The starting design is an antibody Fv, with a heavy chain (HC) and a light chain (LC), set against a TIGR02450 family Trp-rich protein from Nitrosomonadales. Every structure and every effect on binding described here comes from computation, not experiment.

Target sequence: MNSLKRVTSPKKLLMSKWTAVSPSHKEKHFIVTKLVMPALHNQVIEHIEVEAVHSKRSQSIPLQQLNDTTIWSQGWV

Starting design: VH: EVQLQQSGPELVKPGASVKMSCKASGYTFTDYDMNWVKQSHGKSLEWIGRINLRLGRKFYNQKFKGKATLTVDKSSRTAHMELRSLTSADSALYFCVRRDLDLPRDERYWGQGTTVTVSS VL: DILLTQSPAILSVSPGERVSFSCRASQSGNQVPHWYQQRTNGSPRLVIKYANILESGIPSRFSGSGSGTDFTLSINSVESEDIADYYCQQTHDGLVTFGGGTKLEIK

Modelled complex:
Amino acid sequence: MNSLKRVTSPKKLLMSKWTAVSPSHKEKHFIVTKLVMPALHNQVIEHIEVEAVHSKRSQSIPLQQLNDTTIWSQGWV
Amino acid sequence: EVQLQQSGPELVKPGASVKMSCKASGYTFTDYDMNWVKQSHGKSLEWIGRINLRLGRKFYNQKFKGKATLTVDKSSRTAHMELRSLTSADSALYFCVRRDLDLPRDERYWGQGTTVTVSS
Amino acid sequence: DILLTQSPAILSVSPGERVSFSCRASQSGNQVPHWYQQRTNGSPRLVIKYANILESGIPSRFSGSGSGTDFTLSINSVESEDIADYYCQQTHDGLVTFGGGTKLEIK
Repeated sequence: MNSLKRVTSPKKLLMSKWTAVSPSHKEKHFIVTKLVMPALHNQVIEHIEVEAVHSKRSQSIPLQQLNDTTIWSQGWV
Repeated sequence: EVQLQQSGPELVKPGASVKMSCKASGYTFTDYDMNWVKQSHGKSLEWIGRINLRLGRKFYNQKFKGKATLTVDKSSRTAHMELRSLTSADSALYFCVRRDLDLPRDERYWGQGTTVTVSS
Repeated sequence: DILLTQSPAILSVSPGERVSFSCRASQSGNQVPHWYQQRTNGSPRLVIKYANILESGIPSRFSGSGSGTDFTLSINSVESEDIADYYCQQTHDGLVTFGGGTKLEIK
């Protein structure tokens, strides 16, 4: 597993596929569905929404969390 | 709320081993890793390794392989760390650190620390 | 391994001043650092995660910035409760490393 170049541009994350390394709630596979825009300023994007394939449940996470190989594996595996 | 209770201080002789414990309290369904961190006199922090509480999967800092052994007792929800062949360099404050793996939570809970003093 | 260098070792400021803590990585890693505060006789606590996200319950006077190899924690108006040691922490290939810390003092 090599994750060193996961997040280089927020816009490239849309529709990308991810696997939770330690899945909970039977939610193993995810898709990035949204870039969460800053509310009031031209600030950088800090959060994304991920949707679990199985449950369709969506959650907002820090986009830099995708670089954490203890939480995420790139792709569906 | 999650609280971590670590075992009490240890005064030990060089060459001995010590085994310390870290027990989580509070309600949780979350999968988590228990990490261990050494804090030396200069206040430097060194990560020792982690063990997944549910699966027992381990990952060590190479510096601590052969020195530290991480285990879990799932029935008591207690994590243990054993340090072997103690020297004065092992005198330090040792924290357990629980990292919840549930999304979107990336919560980290630190124990109060266990002091190990290796007397010459 | 990625080495994290924090400078300076000690920051001495007056109440109300802005202060910045530096964390420099020896190479660009696959994660951005987190920042911890440790008060005397306390355990570390997370104040900034993923370089610039304020942890819940942490005063808004704290902020984080930086990219690549250079990262900064800032307090825009220092209060006496902010006296502590501050550490940056990064994970690279599953290995966790901490910076050497910066002590914040009040003059």

Numbering runs sequentially along each chain rather than by an antibody scheme. Binder residues are marked HC or LC, and unmarked residues belong to the target.

In CDR-H3, HC R99 forms a salt bridge with D68, hydrogen-bonds to T70 and rests against I71. HC D102 hydrogen-bonds to S24, and HC L103 lies against F30 and W72. In CDR-L1, LC N30 meets L4 and N67, LC Q31 meets N67 and D68, and LC V32 touches Q64. In CDR-L2, LC Y50 covers P62, Q64 and Q65, while LC I53 sits against H47 and P62. Each step is compared with the reference, the best design so far, which begins as this one.

Step 1. Good or bad for predicted binding: HC D31Q, HC D102W and LC Y50D?

Result: Very bad. The variant has no reliable pose, so only the old contacts can guide us. A bulky tryptophan replaces the aspartate that bonded to S24, and a small charged group replaces the ring covering P62, Q64 and Q65. Either could be costly, while HC D31 only grazed S22.

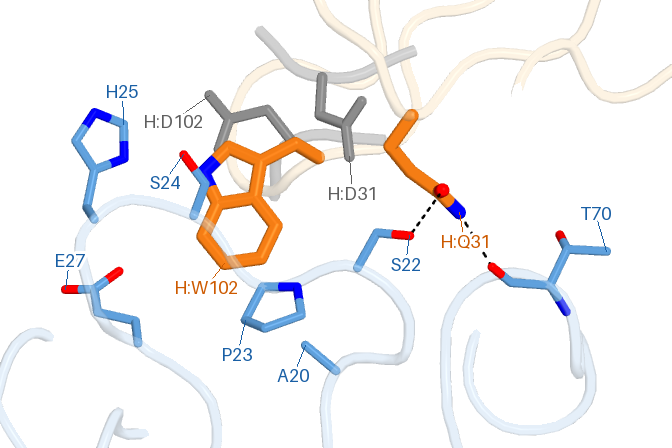
HC D102W and HC D31Q near S22, P23 and S24, with old side chains gray, new ones orange and target residues blue. Each close-up shows one of several predicted models, with close polar atoms joined by dashes; only those that persist from model to model count as bonds in the text.

Step 2. Evaluate HC L103Y, LC V32I and LC Y50F: is the predicted binder better, worse or equivalent?

Result: Much worse. These changes look mild, yet the complex cannot be modelled with confidence. Tyrosine may be too large for the leucine's place against F30 and W72, isoleucine adds bulk beside Q64, and phenylalanine lacks the hydroxyl of LC Y50. Their effects cannot be separated.

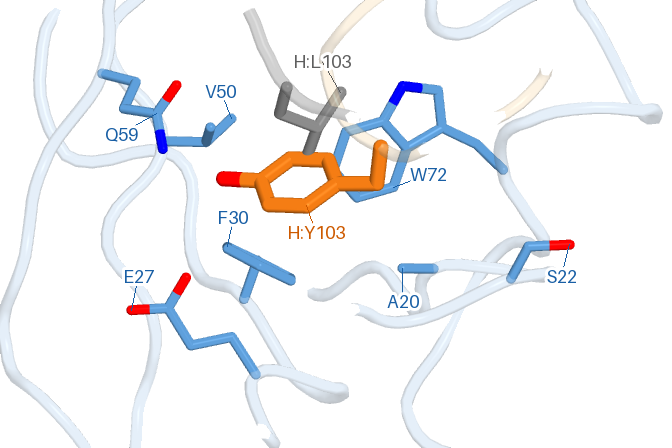
HC L103Y with F30, Q59 and W72.

Step 3. Would the binder be expected to bind better or worse after HC L103K, LC Y50H and LC G94F?

Result: Far worse. Again the placement is uncertain. Lysine brings charge to a position that faced aromatic rings, histidine offers P62 a smaller, more polar ring, and phenylalanine adds bulk where LC G94 brushed T69. The starting design remains the reference.

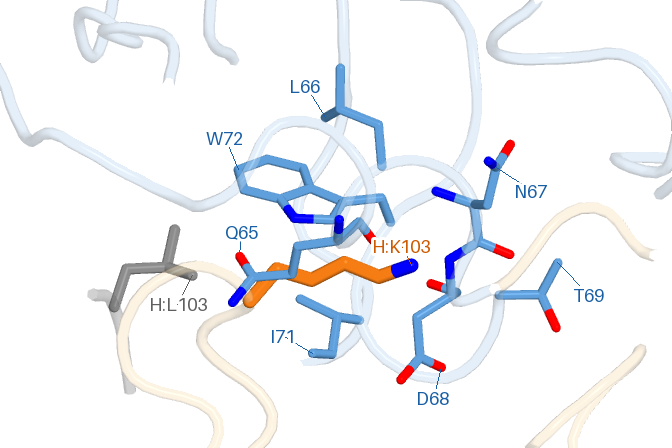
HC L103K, overlaid on the reference pose, with Q65, I71 and W72.

Step 4. How would HC D31N and LC Q31H change predicted engagement with the target?

Result: They strengthen it, and this becomes the reference. In CDR-H1, HC N31 hydrogen-bonds to the backbone of S22, which the aspartate hardly reached. An amide can donate to a backbone carbonyl, as a charged carboxylate cannot. LC H31 bonds to the backbone of N67 but gives up contact with D68. Elsewhere, HC R54 gains a bond to the backbone of P23, and HC D102 loses its bond to S24.

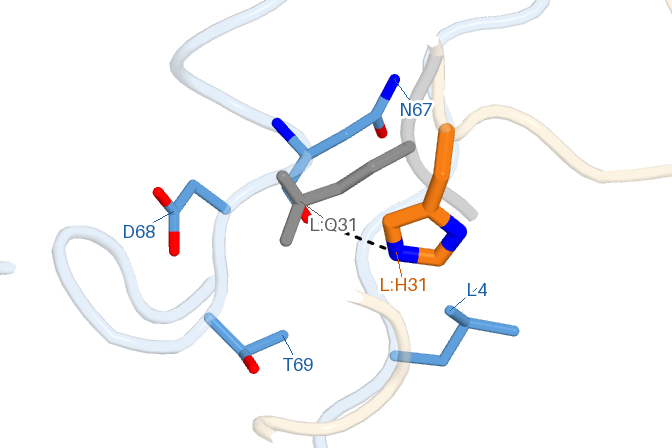
LC Q31H beside N67 and D68.

Step 5. What do HC P104Q and LC H31Q do to the modelled strength of the complex?

Result: They strengthen it, and both are carried forward. The restored LC Q31 keeps the bond to the N67 backbone and regains D68. HC Q104 only skims Q59, S60 and I61, whereas the proline sat against Q59. Removing proline may let CDR-H3 relax, since HC D106 now bonds to Q65. HC N31 also adds a bond to S22. With the histidine reverted, HC D31N is all that survives of step 4.

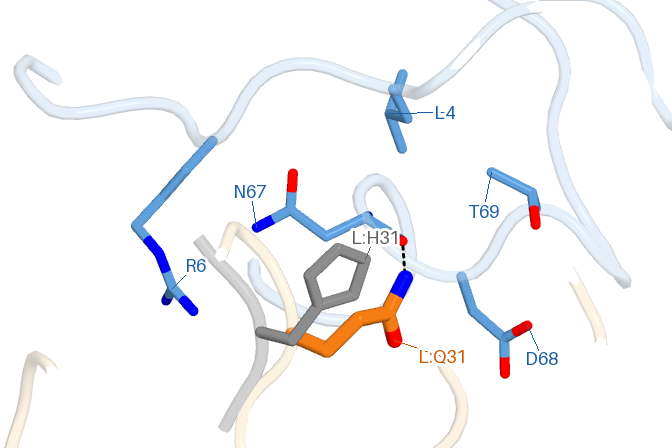
LC H31Q beside N67 and D68.

Step 6. Good or bad for predicted binding: HC D33L, LC N30G and LC N52T?

Result: Good, and this is the new reference. LC T52 hydrogen-bonds to E46, which the asparagine scarcely touched, and a hydroxyl is a natural partner for a carboxylate. However, LC G30 gives up L4 and N67, and HC position 33 has no lasting contact before or after. The bond from HC R99 to T70 and the added one from HC N31 to S22 also disappear. The contacts explain this gain only in part.

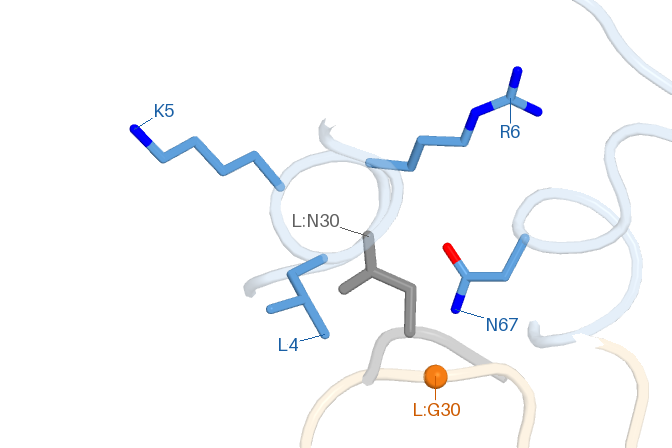
LC N30G near L4 and N67.

Step 7. Evaluate LC V32G and LC T52D: is the predicted binder better, worse or equivalent?

Result: Much worse. Glycine leaves no side chain to meet Q64. Aspartate puts a negative charge next to E46 where a hydrogen bond had been, and LC I53 loses contact with E46 too. Repulsion and lost packing probably outweigh the contacts the HC gains at S22 and Q59.

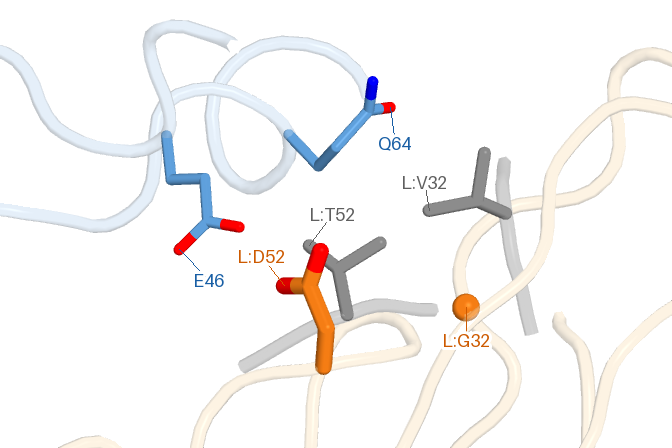
LC T52D and LC V32G with E46 and Q64.

Step 8. Would the binder be expected to bind better or worse after HC R99L and LC G30F?

Result: Far worse. Leucine cannot form the salt bridge with D68, and it also loses I71, retaining only a glancing contact with T70. LC F30 merely brushes R6. The missing charge pair is the likeliest cause, though it is not tested alone.

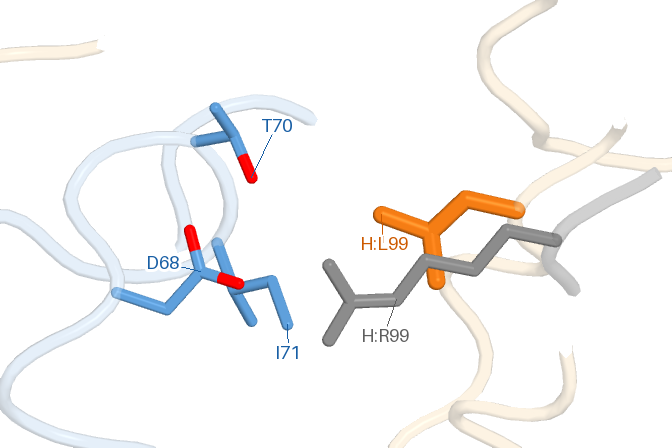
HC R99L with D68, T70 and I71.

Step 9. How would HC R54A and HC L101F change predicted engagement with the target?

Result: They weaken it greatly. Alanine in CDR-H2 cannot bond to the P23 backbone as arginine did. HC F101 settles against S22 and I71, which leucine only skirted, and HC R99 regains T70. But HC N31 loses its bond to S24, and LC Q31 loses D68. Added bulk seems a poor trade for polar contacts along the S22–S24 loop.

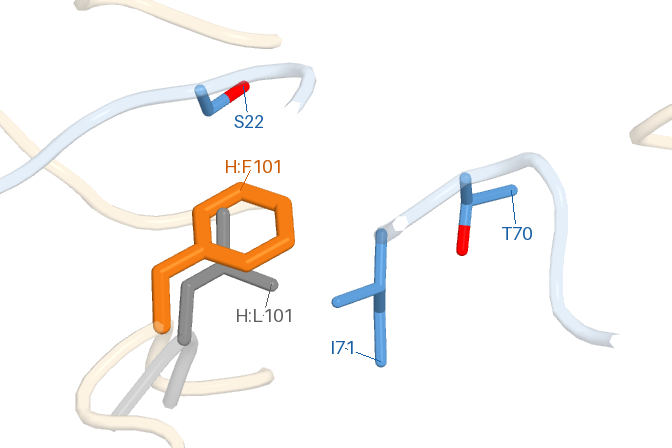
HC L101F with S22, T70 and I71.

Step 10. What do LC T52N and LC D93N do to the modelled strength of the complex?

Result: Nothing notable, so the reference stays. LC N52 lies against E46 without the hydrogen bond, and LC N93 touches M1 just as the aspartate did. Bonds return from HC R99 to T70 and from the LC G30 backbone to N67. The bond to E46 thus looks dispensable, or at least replaceable, which cautions against crediting step 6 to threonine alone.

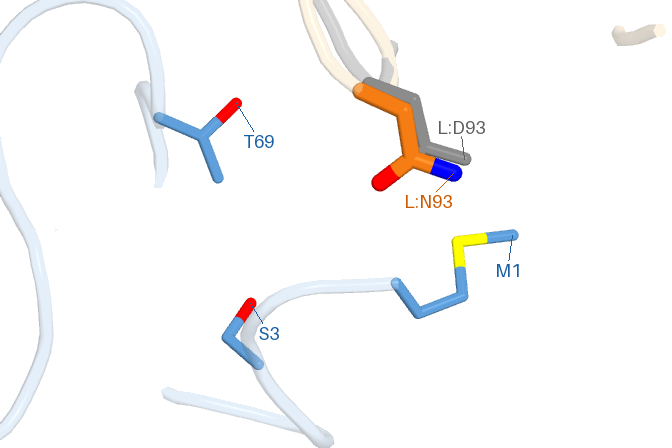
LC D93N near M1, S3 and T69.

Step 11. Good or bad for predicted binding: HC R50K and LC V32P?

Result: Very bad. Lysine keeps the charge of HC R50 but little of its contact with T70. Proline still touches Q64, though it may distort CDR-L1. HC N31 and HC R54 even gain bonds to S22, so the contacts do not account for a drop this large.

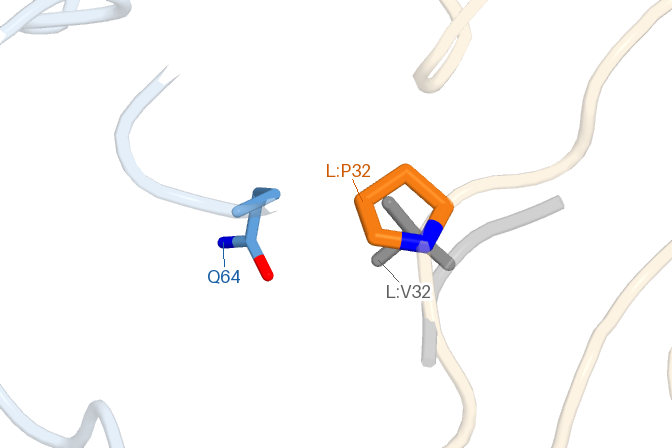
LC V32P beside Q64.

Step 12. Evaluate HC N31S, LC Y50R and LC I53L: is the predicted binder better, worse or equivalent?

Result: Much worse, with no dependable pose. In the reference, HC N31 bonds to S24 and to the backbone of S22 and P23, a span that serine may be too short to cover. Arginine replaces the ring over P62, and leucine reshapes the contact with E46, H47 and P62. Every variant lacking LC Y50 has lost its pose, although each carried other changes.

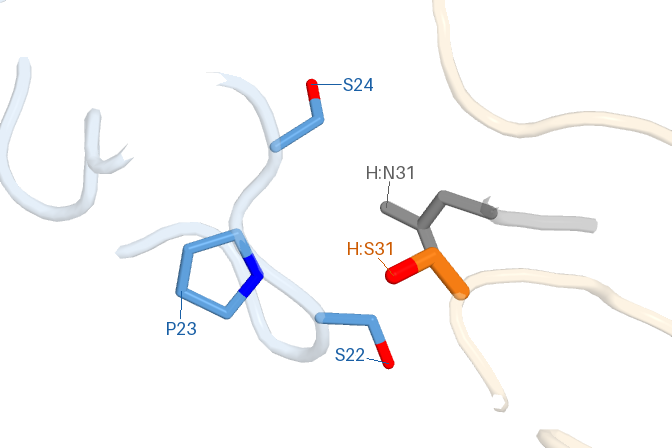
HC N31S with S22, P23 and S24.

Step 13. Would the binder be expected to bind better or worse after HC R54V and HC L103S?

Result: Worse. Valine loses the bond to the P23 backbone. HC S103 keeps W72 and the backbone bond to Q65, and adds a bond to Q59, but it no longer reaches F30. HC R99 also slips off I71. A small polar residue apparently fits here, but may not make up for leucine's hydrophobic contact.

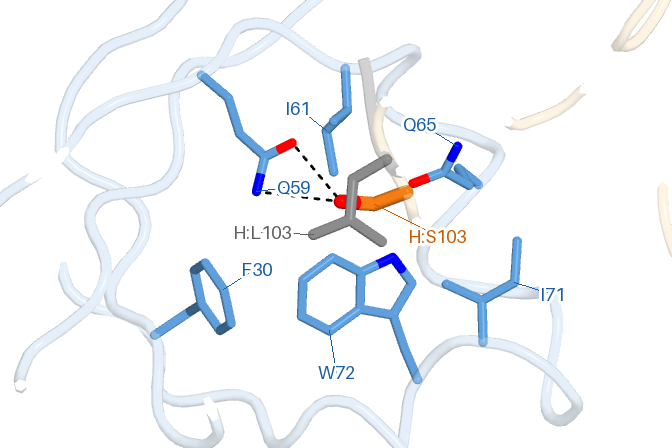
HC L103S with F30, Q59, Q65 and W72.

Step 14. How would HC R54G and HC R99H change predicted engagement with the target?

Result: They weaken it. Glycine, like alanine and valine, forfeits the bond to P23. Histidine stays against I71, but it is shorter than arginine and mostly neutral, and the salt bridge with D68 is lost. Keeping I71 may be why the drop is smaller than in step 8, though the accompanying changes differ.

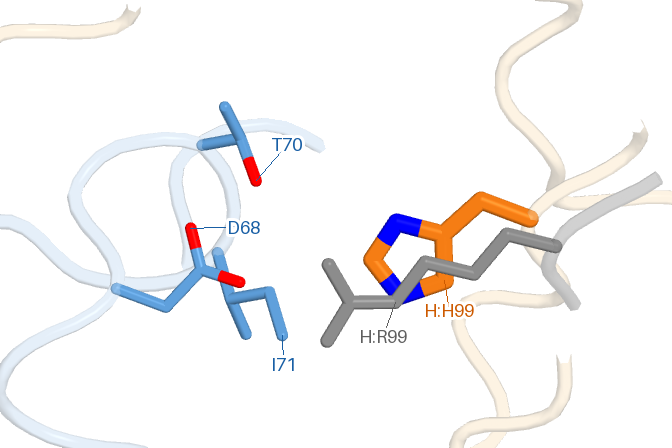
HC R99H with D68, T70 and I71.

Step 15. What do HC F29N and LC V32S do to the modelled strength of the complex?

Result: They weaken it, and the contacts do not show why. LC S32 keeps touching Q64 and adds a hydrogen bond to it, while HC N31 and HC R54 gain bonds to S22. HC N29 loses only a faint contact with S24. A phenylalanine here usually supports CDR-H1 from within, so the cost may lie in the loop's shape.

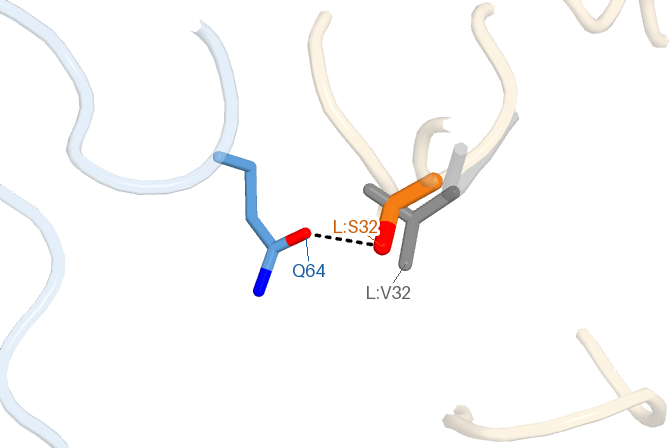
LC V32S beside Q64.

Step 16. Good or bad for predicted binding: HC L101F, LC S28T and LC G94E?

Result: Very bad. HC F101 rests on I71, LC T28 stays clear of the target as the serine did, and LC E94 only grazes T69. Despite gains at T70, Q59 and I61, HC N31 loses S24, HC R54 loses P23 and HC R99 loses I71. The S24 bond also vanished in step 9, suggesting that the phenylalanine disturbs its neighbours.

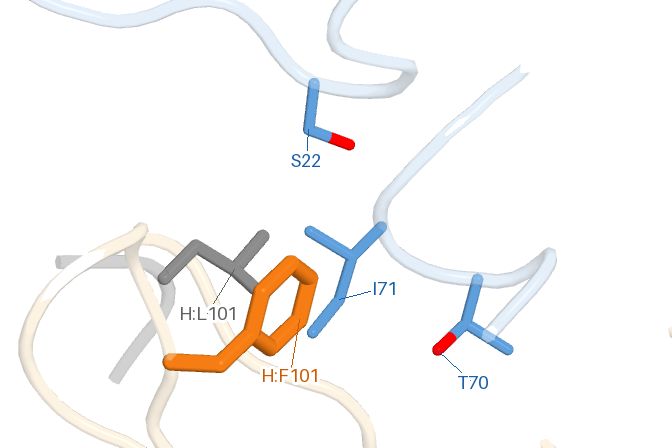
HC L101F with S22, T70 and I71.

The best design overall is the reference from step 6, carrying HC D31N, HC D33L, HC P104Q, LC N30G and LC N52T. It is predicted to bind far better than the start, with moderate confidence in the modelled interface.

Final design: VH: EVQLQQSGPELVKPGASVKMSCKASGYTFTNYLMNWVKQSHGKSLEWIGRINLRLGRKFYNQKFKGKATLTVDKSSRTAHMELRSLTSADSALYFCVRRDLDLQRDERYWGQGTTVTVSS VL: DILLTQSPAILSVSPGERVSFSCRASQSGGQVPHWYQQRTNGSPRLVIKYATILESGIPSRFSGSGSGTDFTLSINSVESEDIADYYCQQTHDGLVTFGGGTKLEIK

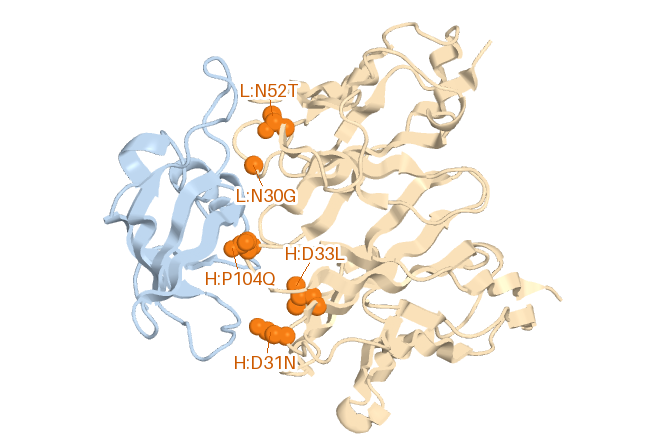
The final complex, with the target pale blue, the binder pale orange and side chains that differ from the start as orange spheres.

What does this target want from a binder? Because the changes came in groups, the preference at each position is an inference. Along the S22–S24 loop, the predictions favor hydrogen-bond donors: asparagine at HC 31 and arginine at HC 54, supported by HC N52. At D68, T70 and I71 they favor the long arginines HC R99 and HC R50. F30 and W72 suit a medium-sized hydrophobic residue, HC L103. Around P62, Q64 and Q65, the favored set is the ring of LC Y50, flanked by the branched LC V32 and LC I53, with HC D106 bonding to Q65. Beside E46, a neutral polar threonine or asparagine serves at LC 52.

The predictions disfavor a negative charge next to E46, loss of the salt bridge to D68, aromatic bulk at HC 101 or HC 103, short side chains at HC 54, and replacement of LC Y50 or LC V32. They favor keeping this network intact over gaining a new contact at its expense.